The target was a DUF779 domain-containing protein from Actinomycetes: MDPRPLTPRERAVLDALLDSTDGTLRSQAAGVRVVGTCGCGCPSIDFEPGYGLGMTVRADAVVRGTPAGLFLYSVKDQRRGEVLGGIEWDSVEDTDPPEFPSPDLLDIPPRR

The starting binder was a nanobody: EVQLVESGGGLVQAGGSLRLSCVASGITIKDHVLAWYRQPPGNERDWVATIYKRKELYADSVKGRFTVSRDNAKNTLYLQMNSLEPEDTATYYCWDEDREIWGQGTLVTVSS

Here is the predicted structure of the unmutated complex.
């Protein structure tokens, strides 16, 4: 797909997830664009075309009152080092929402 | 002592299948970010697959051929490898991201 800006909801969720991190990747947040989606109808978004040399989970959230969740991950790029990788949606339901829930509905524990 | 022990490697003909296991001891792997990496002879360790919650993420080179799974009751991570190619020849390692520990590795050799 062609790169696009994050929607306001995607931006809000990214910012909320980054607030739970140590902040080392925060400076990249303004420059990320959506370069991929799952194609399955879930709201997952990728900021990188692949997972480079590997991925790390940086933050995760549970959607309050549901079994659904999501997580922010980074990727290790050979040239750039660690970069923001994307936000993955995790649900057990047959149908996924067309967008992420509001950050007000997320429980975001500190990453261990 | 906390350990990850891989098994199931061996010699297999191209087009064949293998199932790798990684048994954890001294820790419970439920809710951990778990991954498989592989190191081809003379090369760096490459990411293969990650499982976290219900999400399975794959390197492009193995997508559609490999399946990562876990059995929390057996405290075991699995990698089902189908349609093996000679390029899949490597030592395969499991990784527990939460504990930052590696297994010892299991060798997979795919002959043409």
């Amino acid at each position: 797909m062609d790169p696009r800006p994050l929607t306001p909801r995607e931006r809000a969720v990214l910012d909320a997830l980054l607030d739970s991190t140590d902040g080392t990747l925060r400076s990249q947040a303004a420059g990320v664009r959506v370069v991929g989606t799952c194609g399955c109808g879930c709201p997952s978004i990728d900021f990188e075309p692949g997972y480079g040399l590997g991925m790390t989970v940086r933050a995760d959230a549970v959607v309050r009152g549901t079994p659904a969740g999501l997580f922010l991950y980074s990727v290790k790029d050979q040239r750039r080092g660690e970069v923001l990788g994307g936000i993955e949606w995790d649900s057990v339901e047959d149908t996924d929402p067309p967008e992420f829930p509001s950050p007000d509905l997320l429980d975001i524990p500190p990453r261990r | 002592e906390v350990q990850l022990v891989e098994s199931g490697g061996g010699l297999v003909q191209a087009g064949g299948s293998l199932r790798l296991s990684c048994v954890a001891s001294g820790i419970t792997i439920k809710d951990h970010v778990l991954a498989w990496y592989r190191q081809p002879p003379g090369n760096e360790r490459d990411w293969v697959a990650t499982i976290y919650k219900r999400k399975e993420l794959y390197a492009d080179s193995v997508k559609g051929r490999f399946t990562v799974s876990r059995d929390n009751a057996k405290n075991t991570l699995y990698l089902q490898m189908n349609s093996l190619e000679p390029e899949d020849t490597a030592t395969y390692y499991c990784w527990d991201e939460d504990r930052e520990i590696w297994g010892q590795g299991t060798l997979v050799t795919v002959s043409s």

The site lay mainly on target strands, around Met55, Val57 and Phe71, with the acidic Asp60 and Asp90 and loop residues such as Tyr51, Val92 and Arg111. The binder met it chiefly through CDR2, with contributions from CDR1, CDR3 and framework Trp47. Numbering is sequential along each chain and follows no antibody scheme. All structures and binding effects described here were computed, and none was measured. Each candidate was built on the incumbent, the best design so far, and compared with it.

## Candidate 1

Y52F, L57D and Y58L were tried together in CDR2, and predicted binding dropped. Phe52 still lay against target Val57, Asp60 and Phe71 but lacked the hydroxyl that had hydrogen-bonded to Asp60. Asp57 only grazed target Tyr51 and Met55, where leucine had packed, while position 58 stayed peripheral. The binder also shifted, leaving the blame hard to assign.

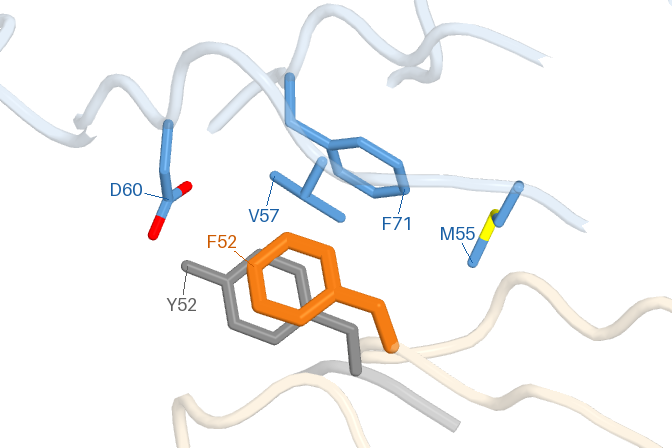
Y52F near target Met55, Val57, Asp60 and Phe71, with the old side chain gray, the new one orange and target residues blue. Dashes in these pictures mark polar contacts in a single prediction; a bond that most other predictions lack is treated as absent in the text.

## Candidate 2

K53N, in CDR2, brought a loss in computed affinity. Lys53 had formed a salt bridge with target Asp60; the shorter, neutral asparagine offered a hydrogen bond to Asp90 instead. Binder Lys55 also lost its bond to the target's Trp89 backbone. This acidic patch seemed to suit lysine's charge and reach.

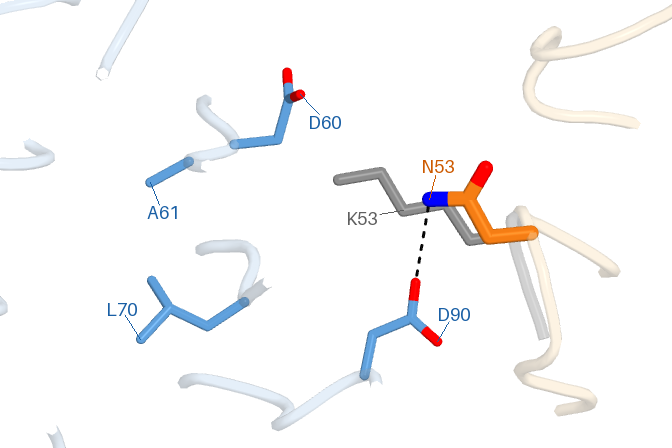
K53N beside target Asp60 and Asp90.

## Candidate 3

The E97K variant, altered in CDR3, was predicted to bind about as tightly as the incumbent. Glu97 had rested on target Thr56 and hydrogen-bonded to the Val57 backbone, whereas lysine merely brushed Met55 and Thr56. The pose shifted, and new contacts from binder Trp47 and Lys53 may have offset the losses. The substitution was not kept.

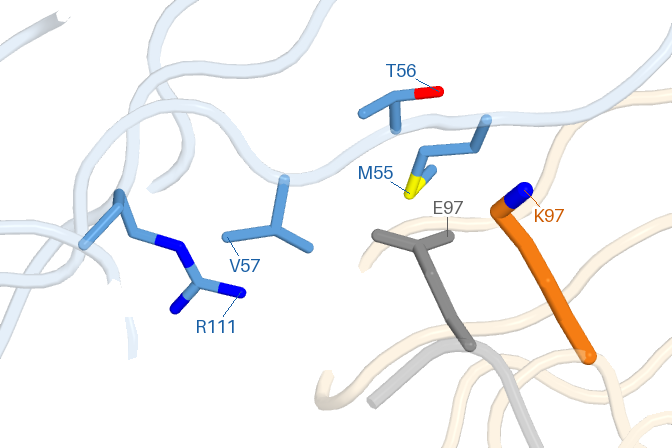
E97K with target Met55, Thr56, Val57 and Arg111.

## Candidate 4

With D31G, Y52E and K53R, modelled binding fell sharply. No reliable pose emerged, so the new contacts were unknown. Asp31 in CDR1 had made no steady contact, but Y52E exchanged a well-packed ring for a negative charge near target Asp60. Repulsion was plausible, although arginine might also have fitted poorly at 53.

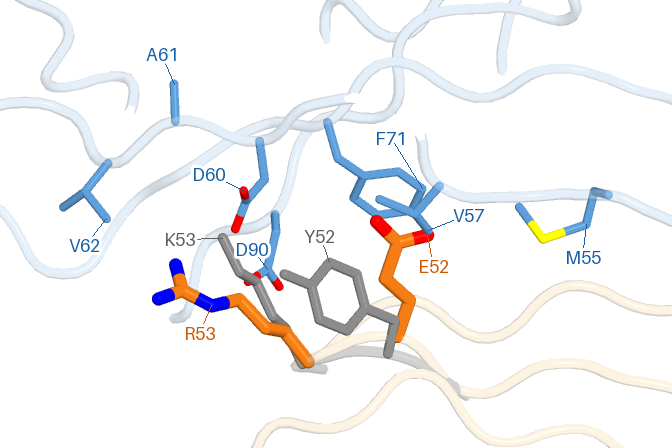
Y52E and K53R laid onto the earlier pose, near target Val57, Asp60, Phe71 and Asp90.

## Candidate 5

H32D left computed affinity essentially unchanged, and the incumbent stood. Neither histidine nor aspartate at this CDR1 position held a steady contact with the target, which probably explained the indifference.

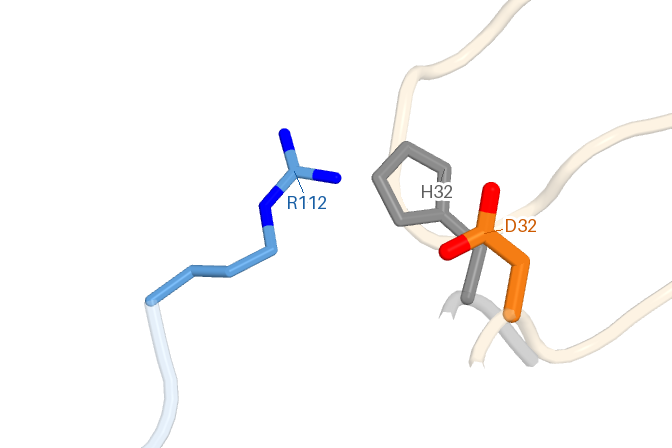
H32D with target Arg112.

## Candidate 6

The variant carrying D31N, Y52D and D98M was expected to bind far less tightly than the incumbent, and it could not be placed with confidence. Aspartate removed the ring at 52 and put like charge near target Asp60. Methionine could not preserve the salt bridge between CDR3 Asp98 and target Arg111. Either change could have been costly.

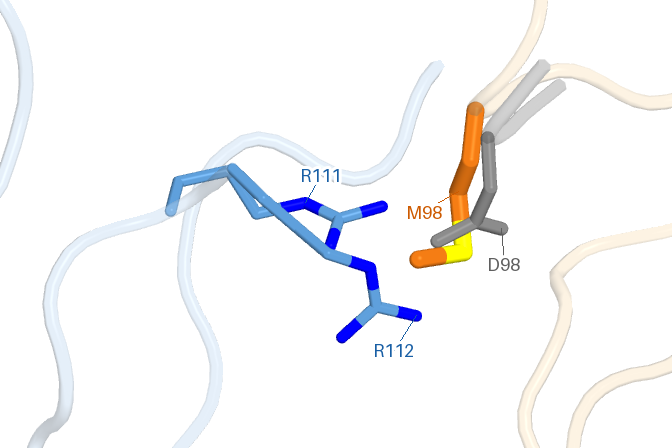
D98M laid onto the earlier pose, beside target Arg111 and Arg112.

## Candidate 7

When R54V was tried in CDR2, predicted binding held steady. Arginine had leaned on target Val92, and the smaller valine scarcely reached that loop. Binder Lys53 meanwhile gained a salt bridge to target Asp90, possibly in compensation. Arg54 was retained, though it appeared dispensable here.

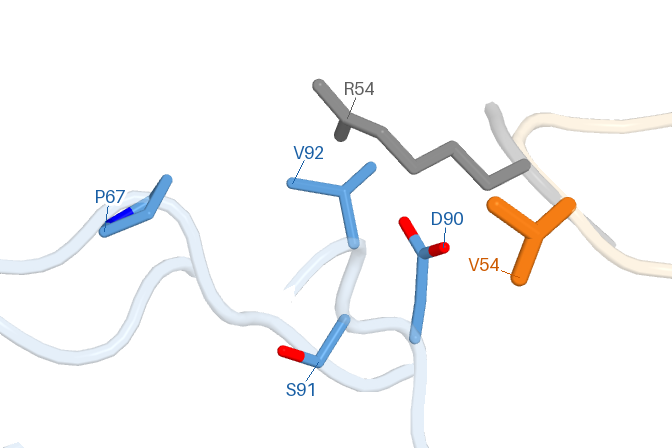
R54V near target Asp90, Ser91 and Val92.

## Candidate 8

Y58I produced no appreciable change in modelled affinity and was not adopted. Both side chains only skimmed target Tyr51, suggesting that this edge of CDR2 contributed little.

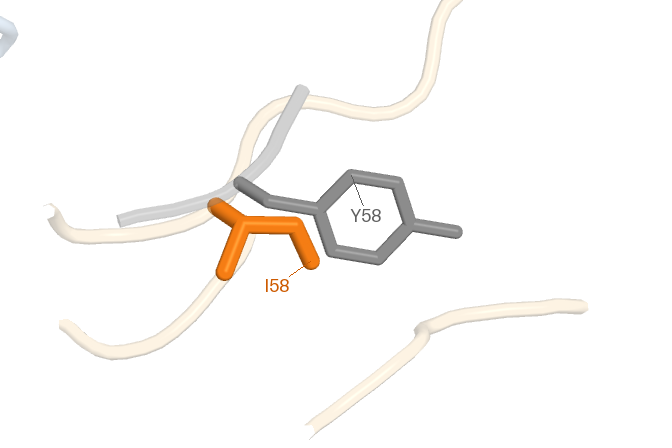
Y58I, with no target residue close enough to be drawn.

## Candidate 9

The combination of H32Y, Y52F and E97G was predicted to bind less tightly than the incumbent. Its pose was uncertain. It added bulk at a non-contacting position, removed the hydroxyl that bonded to target Asp60, and deleted the side chain lying on target Thr56. Their separate effects could not be resolved.

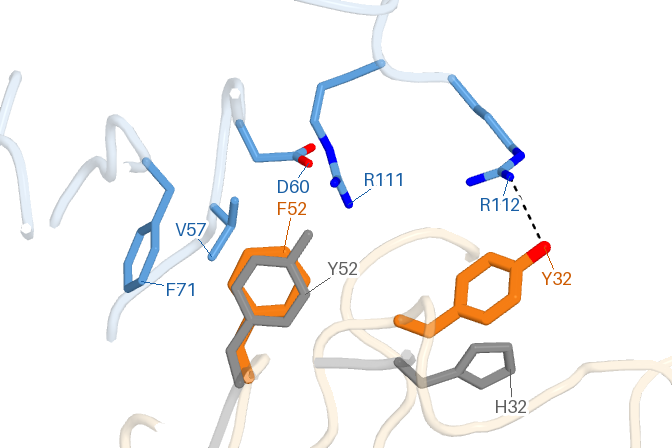
Y52F and H32Y with target Val57, Asp60, Phe71, Arg111 and Arg112.

## Candidate 10

V33D, Y52K and D98P together lowered predicted binding steeply, leaving no dependable pose. Binder Val33 in CDR1 and Tyr52 had both covered target Val57, a nonpolar surface that charged replacements would probably suit poorly. Proline also removed the charge that had paired with target Arg111.

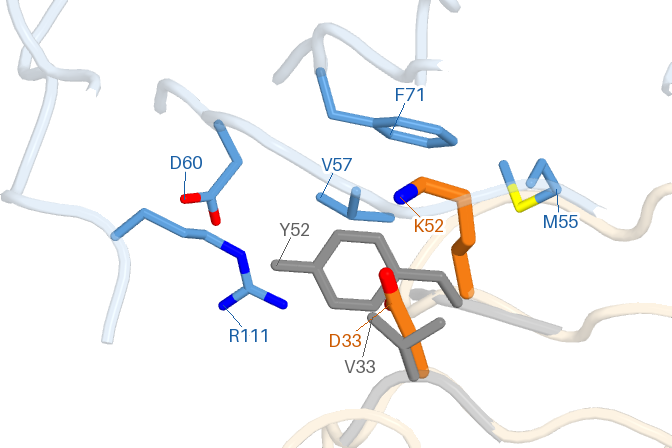
Y52K and V33D laid onto the earlier pose, around target Val57, Asp60 and Phe71.

## Candidate 11

V33L, Y52L and R54Y gave a loss in computed affinity, without a trustworthy pose. The residues facing target Val57 remained nonpolar, so hydrophobicity alone seemed insufficient. Leucine lacked the flat ring and hydroxyl of Tyr52, but extra bulk at 33 or the new ring near target Val92 could also have interfered.

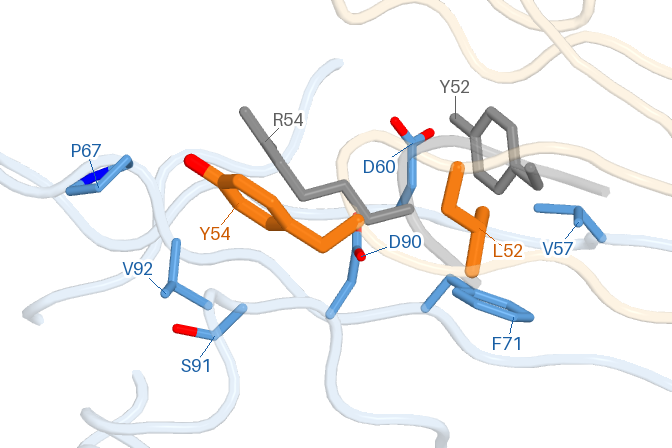
R54Y and Y52L with target Val57, Asp60, Phe71 and Val92.

## Candidate 12

The K53V variant was expected to bind much less tightly than the incumbent. This substitution alone left the binder without a credible pose. Valine could offer neither lysine's salt bridge to target Asp60 nor asparagine's hydrogen bond to Asp90, consistent with a need for a polar partner at these carboxylates.

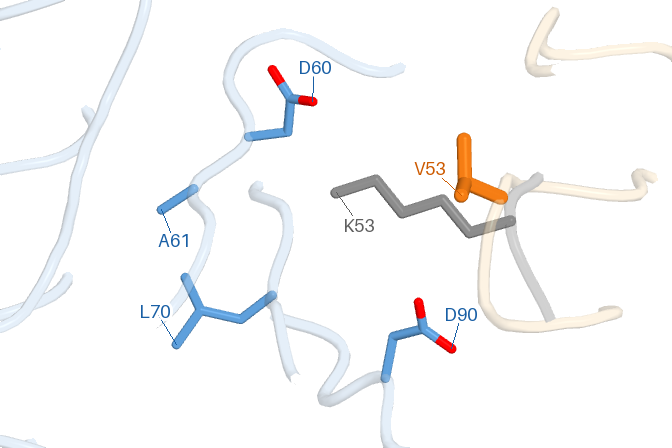
K53V laid onto the earlier pose, beside target Asp60 and Asp90.

## Candidate 13

L57M was tried, and predicted binding rose. Methionine kept leucine's packing on target Tyr51 and Met55 and also reached Phe71. Its longer, unbranched chain probably fitted this surface more fully. The candidate became the incumbent.

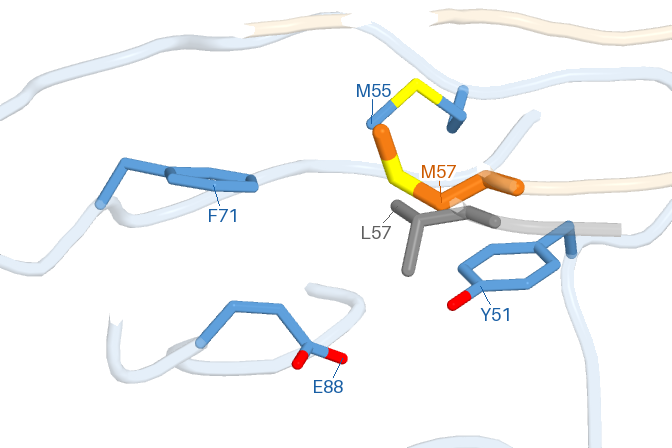
L57M among target Tyr51, Met55, Phe71 and Glu88.

## Candidate 14

E97T brought a loss in modelled affinity. In the new incumbent, Glu97 formed a salt bridge with target Arg112 in addition to its contacts with Thr56 and the Val57 backbone. Threonine kept none of these and was probably too short. Since the long lysine had been tolerated earlier, reach may have mattered more than charge.

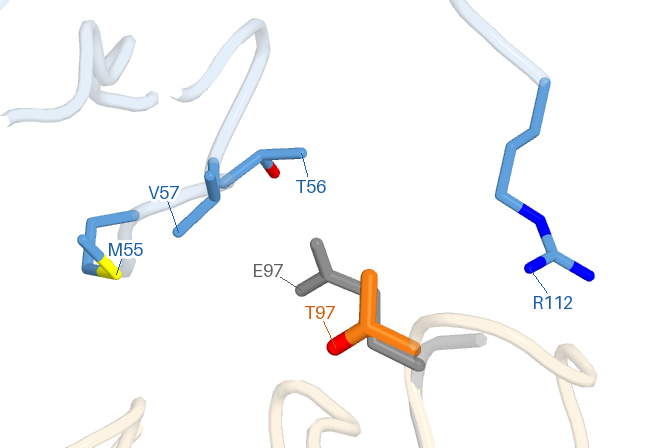
E97T near target Thr56, Val57 and Arg112.

## Candidate 15

The variant with Y52R, R54V and E97R was predicted to bind far more weakly than the incumbent, and no convincing pose was found. It gave up the tyrosine's packing on target Val57 and Phe71 and put a positive charge near target Arg112. Although R54V had been neutral before, Arg54 now bonded to target Asp90 and the Ser91 backbone, so it too might have been missed.

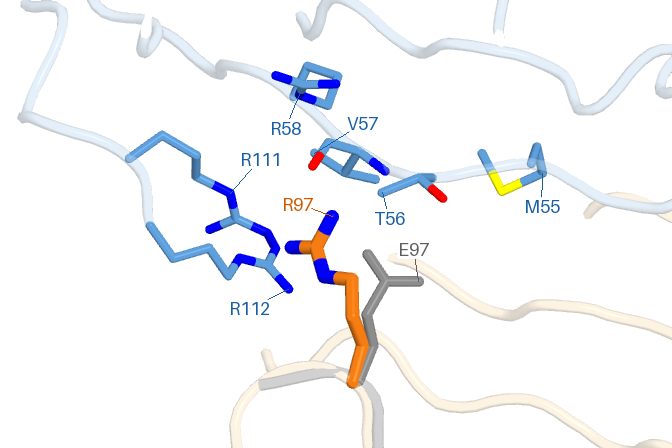
E97R laid onto the earlier pose, near target Thr56, Val57, Arg111 and Arg112.

## Candidate 16

With T28K, H32D and E97Q, predicted binding improved, and all three were carried forward. Gln97 preserved the contact with target Thr56 and the hydrogen bond to the Val57 backbone, but lost the Arg112 salt bridge, which was apparently not essential. The two CDR1 positions made no steady contact before or after. The contacts therefore did not explain the gain.

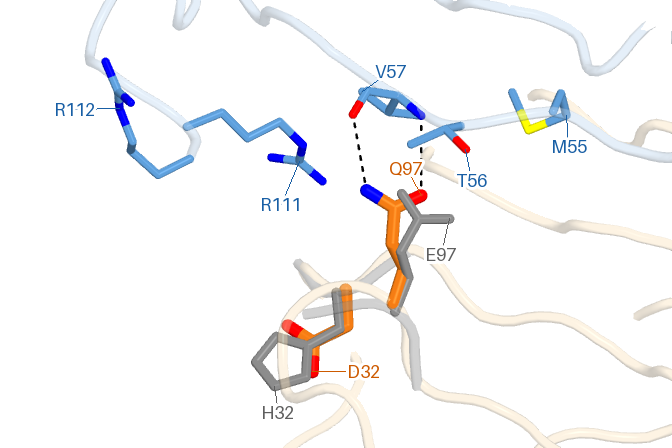
E97Q and H32D with target Thr56, Val57, Arg111 and Arg112.

## Candidate 17

I29V, V33P and M57K gave a gain in computed affinity and were kept. Lys57 packed on target Tyr51 and Met55, as methionine had, while adding a hydrogen bond to Tyr51 and a salt bridge to Glu88. Pro33 maintained the contact with target Val57, on which Gln97 now also packed; position 29 still had no steady contact. Lysine's nonpolar stem and charged tip offered a plausible explanation, but the substitution was never tested alone.

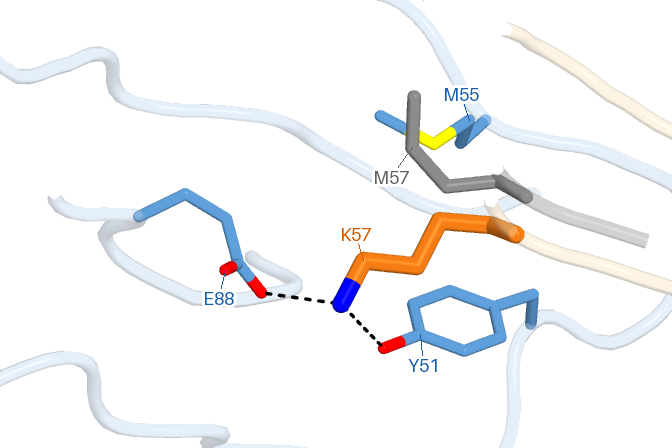
M57K with target Tyr51, Met55 and Glu88.

## The final design

Candidate 17 was the best design overall, with a confidently modelled interface and far better predicted binding than the start. It carried T28K, I29V, H32D, V33P, L57K and E97Q.

Its sequence was: EVQLVESGGGLVQAGGSLRLSCVASGIKVKDDPLAWYRQPPGNERDWVATIYKRKEKYADSVKGRFTVSRDNAKNTLYLQMNSLEPEDTATYYCWDQDREIWGQGTLVTVSS

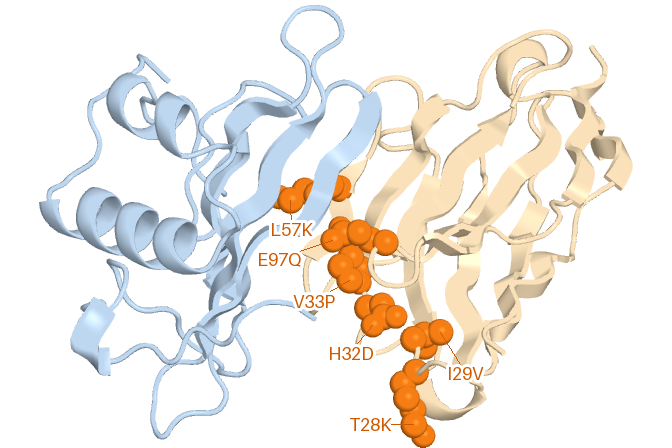
The final complex, with the target pale blue, the binder pale orange and side chains that differ from the start shown as orange spheres.

The predictions favored an interface centred on CDR2. Binder position 53 preferred lysine, paired with target Asp60, and both single replacements lowered predicted binding. Tyr52 covered target Val57 and Phe71 and finally hydrogen-bonded to Asp60 and Arg111. Every candidate that replaced it fared worse, especially with a charged residue there, although all carried other substitutions. Position 57 favored a long, flexible side chain across target Tyr51 and Met55, with lysine also reaching Glu88.

Around this core, the best design placed compact, nonpolar Pro33 on target Val57, Gln97 against that residue's backbone, and Asp98 opposite Arg111. Binder Trp47, Thr50 and Lys55 supplied further contacts but were never varied, while positions 32, 54 and 58 each tolerated a single substitution. The predictions argued against removing the lysine at 53 or shortening the side chain at 97 and, less conclusively, against losing the tyrosine at 52 or placing aspartate at 33 or 57.